Mutating a nanobody against a bacterial DUF4351 domain

The nanobody covers a mostly helical surface of a bacterial DUF4351 domain-containing protein. Two helical stretches and a short loop present alanines and leucines there, bordered by charged glutamates and arginines. All structures and binding effects described here are computed estimates that only experiments could confirm.

Target sequence: MPYLSTIERMAIKRGFEKGRSEGRSEGRSEGQALGQAELLARILRRRFGELPAWAERRLAQATSVQLEGWTDRVLDAATLEAVFD

Starting nanobody: QVQLQESGGGLVQAGGSLRLSCAASAATFDELVFGWYRQAPGKERAAAAAALNPDNTWAADSVKGRFTISRDNAKNTVYLQMNSLKPEDTAVYYCAARLLGSFGNRYWGQGTQVTVSS

Predicted complex (target, then binder):
């Protein structure tokens, strides 16, 4: 699997943090959560390639709590499965 | 391989309600996220509502508070509840499906006409 550069990892982490912060500080609607999930899916495919059906199902049905946990792990997890643990 | 069929459109008076249904014929229904789009006469097709899951939905500012998207995974069906309808809501409404983070392979239904008379 390709690894992300340090600069890419920092930019991605800032994108996740901004999305969460703006949602809370503005009382932002479901649009912020949807954007976080879109970005997470793109990062997963960049790290791990084409996703298996089980991962696509998890993403399509993710709660906000699940997204936050997966986002916390997506850059450092060694395997796809570890992101979703 | 995903086929989408909208239903529930029709003629309704301003202030009325309609519920649109989108039946999906797909073994992969639970891998997809769904949205509703609309195309008014003389305008480009635009997103009206989208859902990630029951807890995370979005609606365009023009319909916020009036339109609610939901899905029933047991029935492979997506719904759009439209309340307080206005003449400007007149459009063909389309159900669309895609994978999160991917916009290249969006699947479209045929559309259903909603006409709101004053």
């Amino acid at each position: 699997m390709p690894y992300l550069s340090t600069i890419e990892r920092m930019a991605i982490k800032r994108g996740f943090e901004k999305g969460r912060s703006e949602g809370r500080s503005e009382g932002r609607s479901e649009g912020q959560a949807l954007g976080q999930a879109e970005l997470l899916a793109r990062i997963l495919r960049r790290r791990f390639g084409e996703l298996p059906a089980w991962a696509e199902r998890r993403l399509a049905q993710a709660t906000s709590v699940q997204l936050e946990g997966w986002t916390d792990r997506v850059l450092d997890a060694a395997t796809l499965e570890a992101v979703f643990d | 391989q995903v086929q989408l069929q909208e239903s529930g459109g029709g003629l309704v008076q301003a202030g009325g309600s309609l519920r649109l249904s989108c039946a999906a014929s797909a073994a992969t229904f639970d891998e997809l996220v769904f949205g509703w789009y609309r195309q008014a006469p003389g305008k480009e097709r635009a997103a009206a509502a989208a859902a990630l899951n029951p807890d995370n939905t979005w609606a365009a500012d023009s319909v916020k508070g009036r339109f609610t998207i939901s899905r029933d995974n047991a029935k492979n069906t997506v719904y759009l509840q439209m309340n307080s309808l206005k003449p400007e809501d007149t459009a063909v409404y389309y159900c669309a499906a895609r994978l999160l983070g991917s916009f290249g392979n969006r699947y479209w239904g045929q559309g259903t006409q909603v006409t709101v008379s004053s």

Residues are numbered sequentially along each chain, without an antibody numbering scheme, and belong to the nanobody unless marked as the target's. The three binding loops are CDR1, CDR2 and CDR3. Each variant is built on and compared with the best design so far, the incumbent.

The first variant changes Asp30 to Ile, Thr57 to Ser and Arg98 to Glu. Asp30 in CDR1 rests against target Arg57, Thr57 in CDR2 has no stable contact, and Arg98 in CDR3 forms a salt bridge with target Glu38. Predicted binding is reduced, and no reliable binding mode emerges. The charge reversal is a likely cause, since it sets one carboxylate against another.

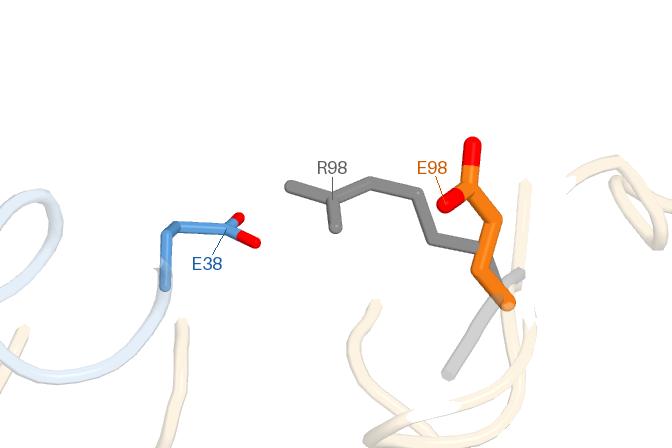
Arg98 to Glu, overlaid on the incumbent's pose near target Glu38, with the old side chain gray, the new one orange and target residues blue. In every panel, a dashed line is a polar contact in that particular model; only those that persist from model to model count as bonds in the text.

Three CDR3 neighbors change next: Leu99 to Phe, Leu100 to Tyr and Gly101 to Lys. Leu99 touches target Glu56. Leu100 packs against target Ala37, Glu38 and Leu59, with a backbone hydrogen bond to target Arg45, while the Gly101 backbone bonds to target Glu38. The set is predicted to be harmful. Its placement is uncertain, perhaps because three larger side chains crowd a closely fitted loop.

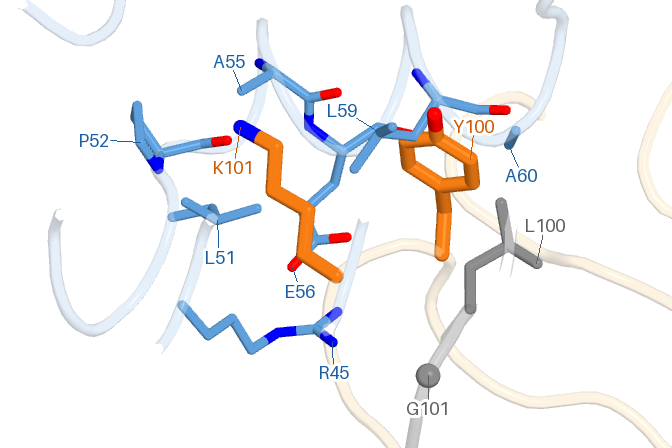
Leu100 to Tyr and Gly101 to Lys, overlaid on the incumbent's pose near target Arg45, Glu56 and Leu59.

Glu31 to Ile is paired with Phe103 to Tyr. Glu31 in CDR1 lies against target Ala53 and Glu56, and Phe103 in CDR3 against target Glu38. Predicted binding is reduced, with no dependable docked structure. Isoleucine may suit this charged edge poorly, although the two mutations are not separated.

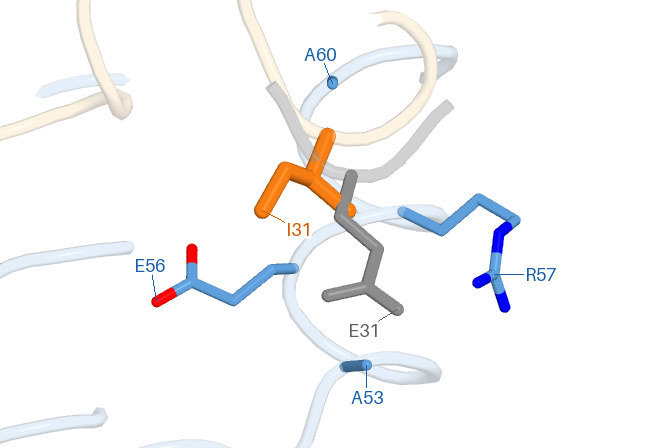
Glu31 to Ile beside target Ala53, Glu56, Arg57 and Ala60.

Another variant combines Leu99 to Arg, Ser102 to Asp and Phe103 to Tyr. The leucine touches target Glu56, the serine grazes target Glu38 and Arg45, and the phenylalanine lies on target Glu38. Predicted binding is improved, and this becomes the incumbent. Arg99 keeps the packing on target Glu56 and adds a salt bridge to it, Asp102 brushes target Arg45, and Tyr103 retains the ring's contact. Matching an acidic partner with a positive charge is a plausible source of the gain.

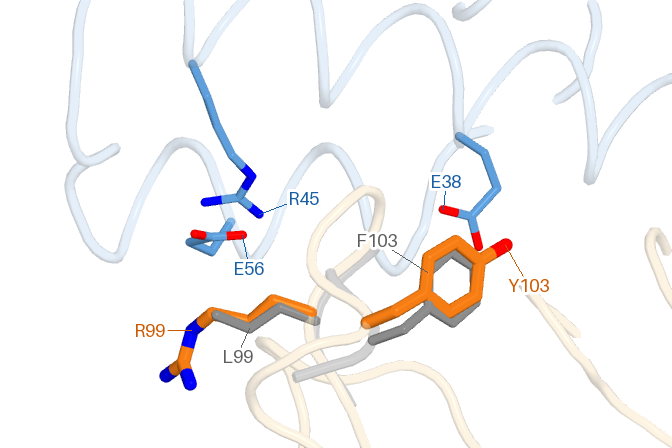
Phe103 to Tyr and Leu99 to Arg with target Glu38, Arg45 and Glu56.

Ala51 to Leu and Asn56 to Ser, both in CDR2, accompany Arg99 to Val. Ala51 has no lasting contact, Asn56 hydrogen bonds to the backbone of target Ala62, and Arg99 holds its new salt bridge. The combination is predicted to be very harmful, and the nanobody finds no clear position. Valine cannot pair with a charge, and serine may be too short to replace the asparagine.

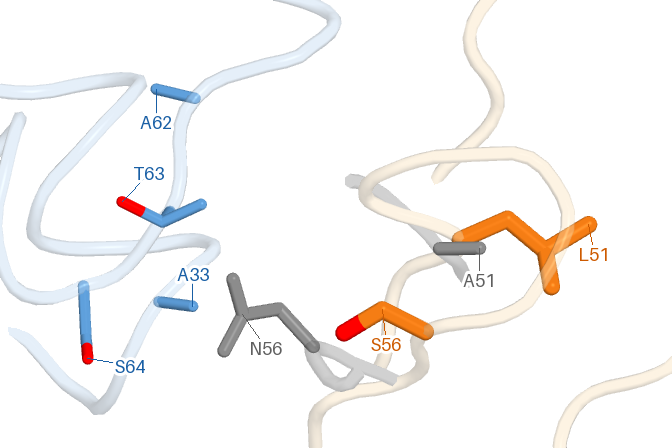
Asn56 to Ser and Ala51 to Leu near target Ala33, Ala62, Thr63 and Ser64.

Arg99 to Met, Gly101 to Leu and Tyr103 to Ile alter one residue paired with target Glu56 and two that meet target Glu38. Predicted binding is greatly reduced. No trustworthy complex is obtained, but the mutations remove a charge and a ring, and add bulk where the backbone probably needs to approach closely.

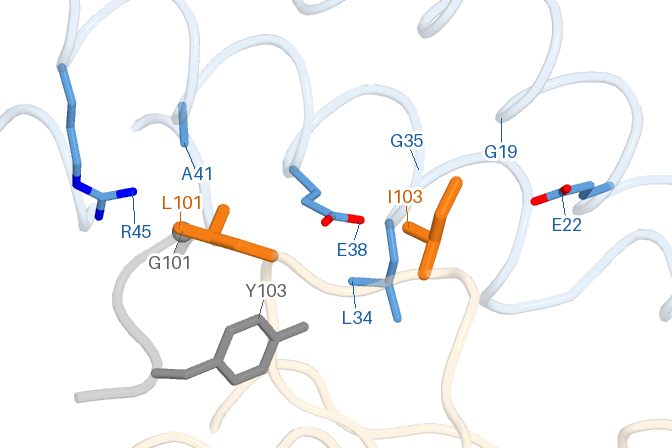
Gly101 to Leu and Tyr103 to Ile near target Leu34, Glu38, Ala41 and Arg45.

The next variant carries Phe34 to Met, Asp55 to Gly and Asn56 to Leu. Phe34 in CDR1 makes no regular contact, Asp55 in CDR2 only skims target Glu30, and Asn56 bonds to target Ala62. These changes are predicted to be harmful and leave the docking unresolved. A glycine could loosen CDR2, though this variant alone cannot assign a cause.

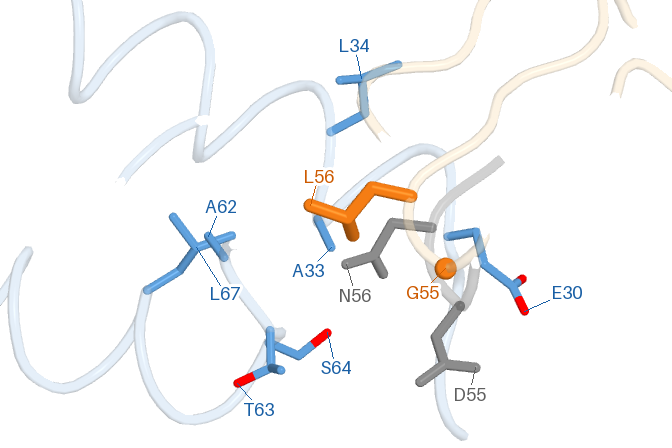
Asn56 to Leu and Asp55 to Gly near target Glu30, Leu34, Ala62 and Leu67.

Asp30 to Thr and Leu100 to Phe affect the contact with target Arg57 and the packing between target Ala37 and Leu59. Predicted binding is sharply reduced, without a credible pose. A rigid ring may not fit where leucine does, and the lost negative charge may also matter.

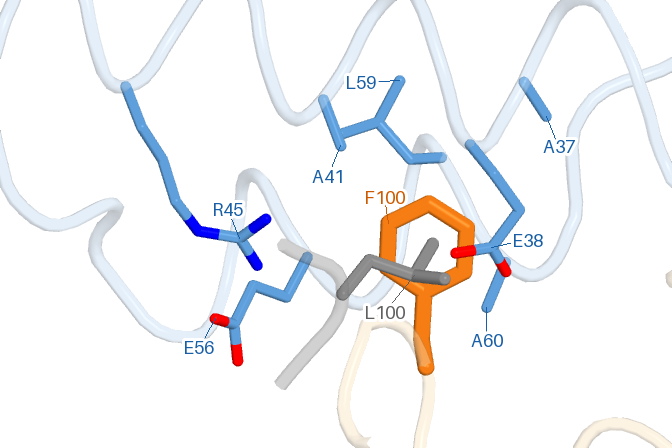
Leu100 to Phe among target Ala37, Glu38, Ala41 and Leu59.

Phe34 to Met and Asn56 to Leu return, now with Glu31 to Thr. In the incumbent, Glu31 touches target Ala53 and Glu56 and forms a salt bridge with target Arg57; Asn56 bonds to target Ala62, and Phe34 has no steady partner. The trio is predicted to be helpful and becomes the incumbent. Leu56 settles against target Ala33, Leu34, Ala62 and Leu67, a nonpolar patch well suited to leucine. Thr31 packs on target Glu56, Arg57 and Ala60, while Met34 makes no stable contact.

Elsewhere, Asn53 gains a hydrogen bond to the backbone of target Ala60, and Arg99 gains a salt bridge to target Glu50 while nearing the like-charged target Arg45. Asp30 and Val33 lose their packing. The earlier loss with the same Met34 and Leu56 suggests that Gly55 was costly, that Thr31 helps, or both.

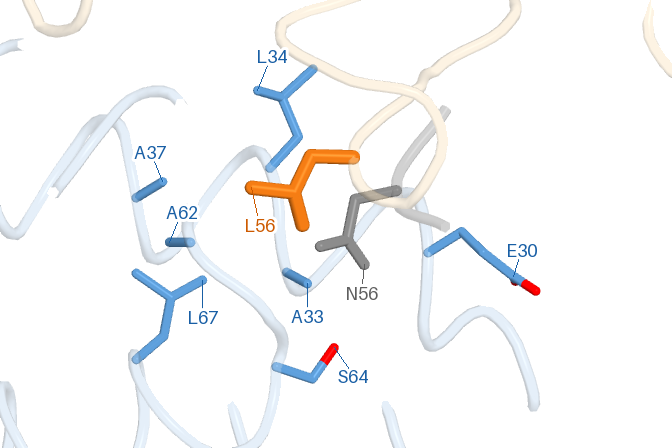
Asn56 to Leu with target Ala33, Leu34, Ala62 and Leu67.

Pro54 to Ala, Gly101 to Phe and Arg106 to Tyr follow. Of the three, only Gly101 has a steady contact, its backbone bond to target Glu38. Predicted binding is greatly reduced. Ala54 and Tyr106 stay clear of the target, whereas Phe101 packs on target Ala41, Arg45, Leu51 and Glu56. Its backbone now bonds to target Arg45, and Leu100 loses its own bond there. The new packing appears to come at the price of the loop's original hydrogen bonds.

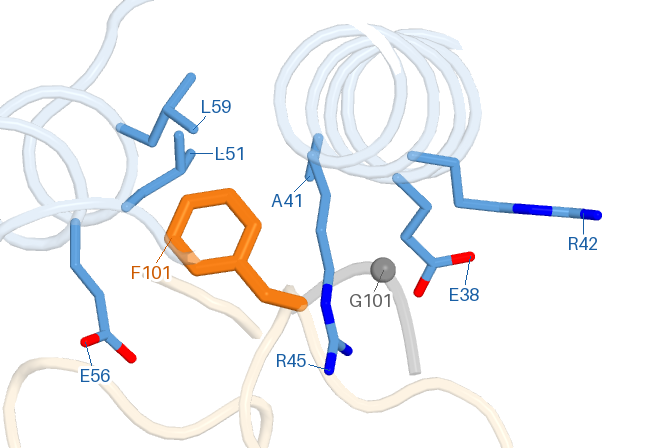
Gly101 to Phe among target Ala41, Arg45, Leu51 and Glu56.

Asn53 to Ser comes with Leu100 to Arg and Asp102 to Asn. Asn53 in CDR2 bonds to the backbone of target Ala60 and Ala62, Leu100 sits among target Ala37, Glu38, Ala41 and Leu59, and Asp102 grazes target Glu38. The changes are predicted to be very harmful, yielding no settled complex. Arginine would bring a positive charge into a largely nonpolar site beside target Arg45, and serine may not reach both backbone partners.

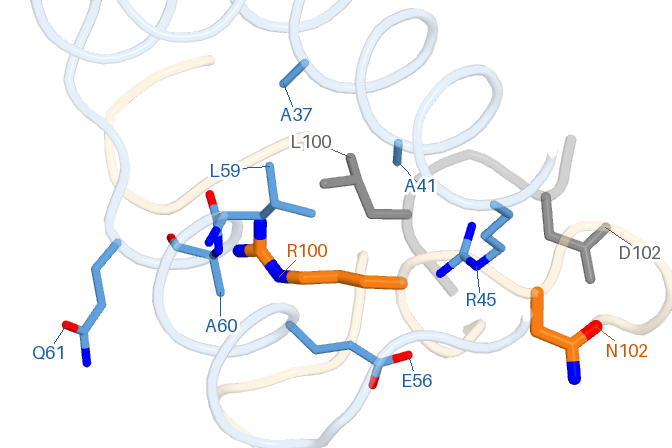
Leu100 to Arg and Asp102 to Asn, overlaid on the incumbent's pose near target Ala37, Ala41, Arg45 and Leu59.

Thr31 to Val, Thr57 to Met and Tyr103 to Trp are tested together. Thr31 lies on target Glu56, Arg57 and Ala60, Thr57 skims target Glu30, Gly31 and Leu34, and Tyr103 rests on target Glu38. Predicted binding is essentially unchanged, so the incumbent stays. Val31 keeps the contacts with target Glu56 and Ala60, Met57 makes a backbone bond with target Gly31, and Trp103 both packs on and hydrogen bonds to target Glu38. Arg99 shifts from target Glu50 and Arg45 to pack on target Glu56. Gains and losses may simply balance.

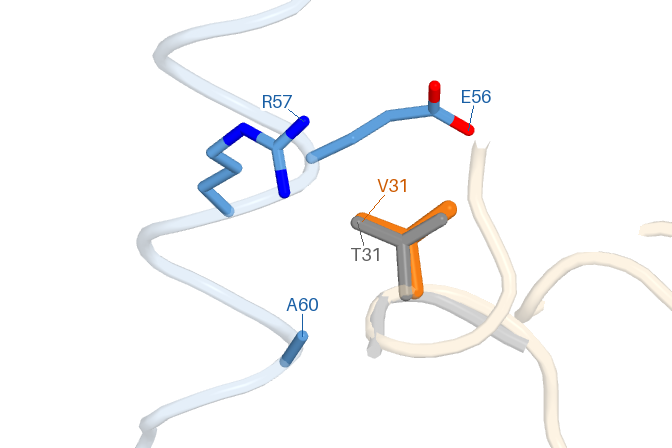
Thr31 to Val beside target Glu56, Arg57 and Ala60.

Asn53 to Phe and Gly101 to Glu replace the residues bonded to the target's Ala60 and Ala62 backbone and to target Glu38, respectively. Predicted binding is strongly reduced, and the pose is undetermined. A phenyl ring cannot reproduce the amide's hydrogen bonds, and glutamate would add negative charge near target Glu38.

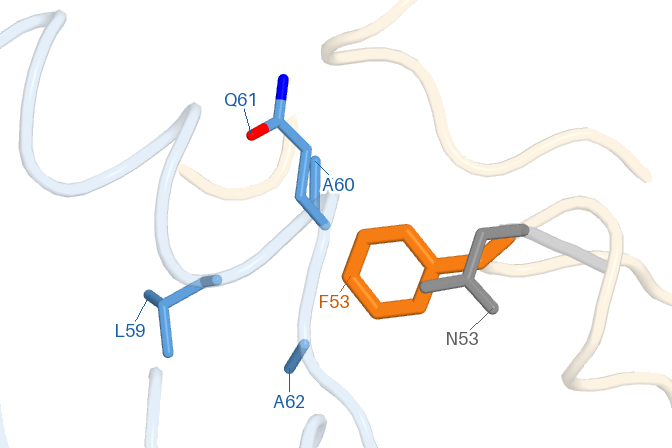
Asn53 to Phe, overlaid on the incumbent's pose near target Ala60, Gln61 and Ala62.

In Asp55 to Asn, Arg99 to His and Tyr103 to His, the aspartate lightly touches target Glu30 and Thr63, the arginine bridges to target Glu50 and Glu56, and the tyrosine packs on target Glu38. This variant is predicted to be harmful. Asn55, His99 and His103 only brush target Glu30, Arg45 and Glu38, respectively. Histidine, shorter and mostly neutral, probably cannot stand in for either larger residue.

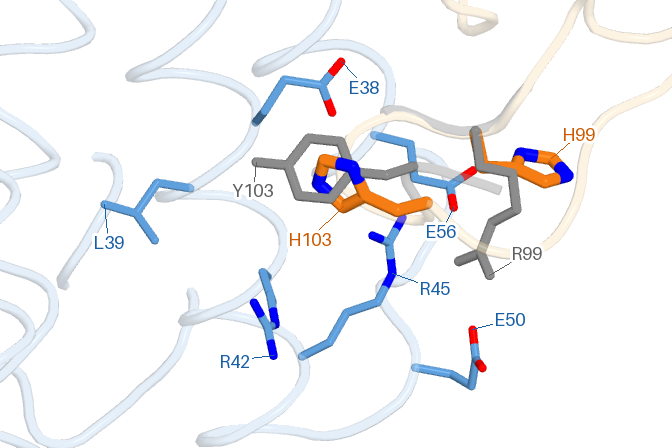
Arg99 to His and Tyr103 to His near target Glu38, Arg45, Glu50 and Glu56.

Thr31 to Glu restores a starting residue, alongside Pro54 to Ala and Arg99 to Lys. Thr31 packs around target Arg57, Pro54 has no steady partner, and Arg99 pairs with target Glu50 and Glu56. Predicted binding is much reduced, with no convincing arrangement of the chains. Glutamate may be unwelcome near target Glu56, and losing proline may relax the shape of CDR2.

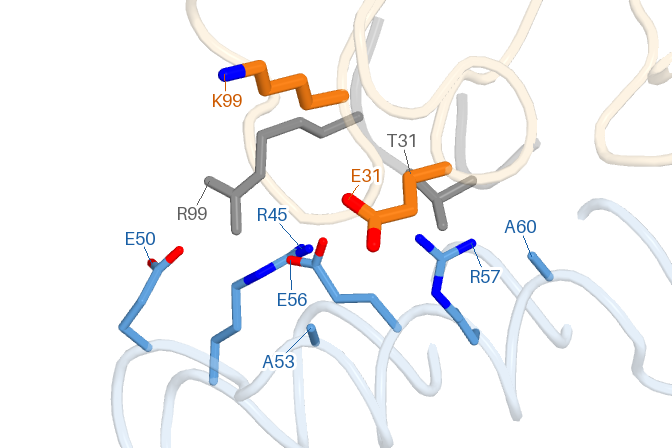
Arg99 to Lys and Thr31 to Glu, overlaid on the incumbent's pose near target Glu50, Glu56 and Arg57.

Asp55 to Leu and Arg99 to Pro exchange a light contact with target Glu30 and Thr63, and the arginine's salt bridges, for nonpolar side chains. The pair is predicted to be very harmful and gives no reliable complex. Proline removes the charge and may also distort the backbone just before Leu100.

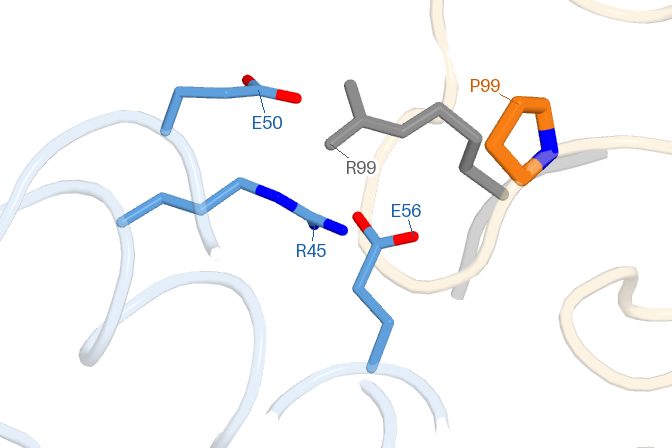
Arg99 to Pro, overlaid on the incumbent's pose near target Arg45, Glu50 and Glu56.

Leu100 to Val and Gly101 to Thr alter the residues whose backbones bond to target Arg45 and Glu38. Predicted binding is greatly reduced, and the docking is again uncertain. Valine may fall short of target Leu59, and two side chains that branch next to the backbone may restrict the turn.

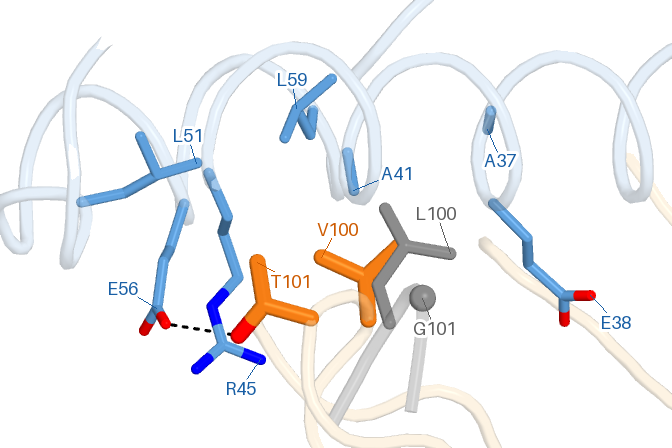
Leu100 to Val and Gly101 to Thr near target Ala37, Glu38, Arg45 and Leu59.

Thr31 to Ala and Arg99 to Lys are joined by Gly104 to Pro. The first two positions flank target Glu56, while Gly104 in CDR3 has no stable contact. Predicted binding is reduced. Lys99 preserves both salt bridges, but Ala31 only grazes target Glu56 and Ala60, Pro104 brushes target Arg42, and Tyr103 loses its packing on target Glu38. Thinner packing at position 31 or a stiffened loop could be responsible.

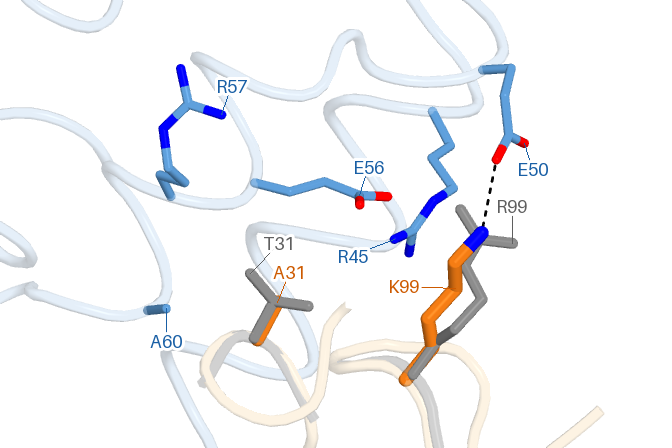
Arg99 to Lys and Thr31 to Ala near target Glu50, Glu56, Arg57 and Ala60.

Gly104 to Ser and Asn105 to Tyr change two CDR3 residues with no regular target contact. Predicted binding is greatly improved, making this the incumbent. Neither new residue holds a contact either, but the Gly101 backbone gains a bond to target Arg42, Arg99 packs on target Arg45, and Tyr103 leaves target Glu38. The pair may act by shaping the loop, although the contacts do not fully explain so large a gain.

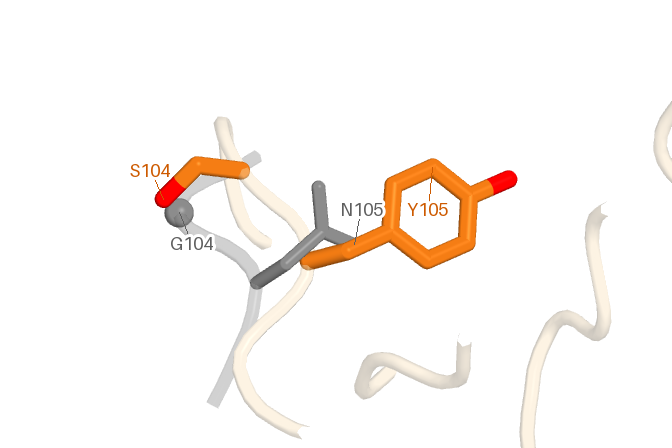
Gly104 to Ser and Asn105 to Tyr, with no target residue close enough to be drawn.

This design is the best overall, with a confidently modelled interface and predicted binding far above the start. It carries Thr31, Met34, Leu56, Arg99, Asp102, Tyr103, Ser104 and Tyr105.

Final nanobody: QVQLQESGGGLVQAGGSLRLSCAASAATFDTLVMGWYRQAPGKERAAAAAALNPDLTWAADSVKGRFTISRDNAKNTVYLQMNSLKPEDTAVYYCAARRLGDYSYRYWGQGTQVTVSS

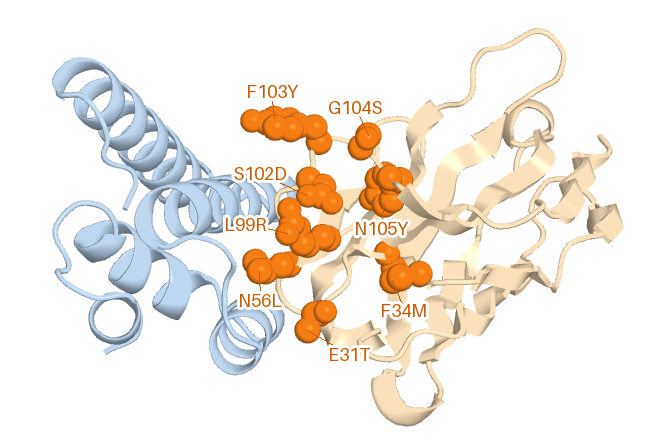
The whole final complex, with the target pale blue, the nanobody pale orange and the side chains that differ from the start as orange spheres.

The predictions favor two leucines at the core of the interface: Leu100 among target Ala37, Ala41 and Leu59, and Leu56 on target Ala33, Leu34, Ala62 and Leu67. Around them, they favor Gly101 bonding through its backbone to target Glu38 and Arg42, Asn53 bonding to the backbone of target Ala60 and Ala62, and salt bridges from Arg98 to target Glu38 and Asp30 to target Arg57. Position 31 suits threonine or valine, position 103 a large aromatic ring, and positions 104 and 105 the serine and tyrosine pair. Arginine is favored at 99, although in the final model it lies against target Arg45 and its earlier salt bridges are no longer evident.

Because mutations came in groups, these preferences are inferences. The predictions argue against any side chain tried at 101, against resizing or charging Leu100, against replacing Asn53, and against reversing the charge at 98 or removing it at 99.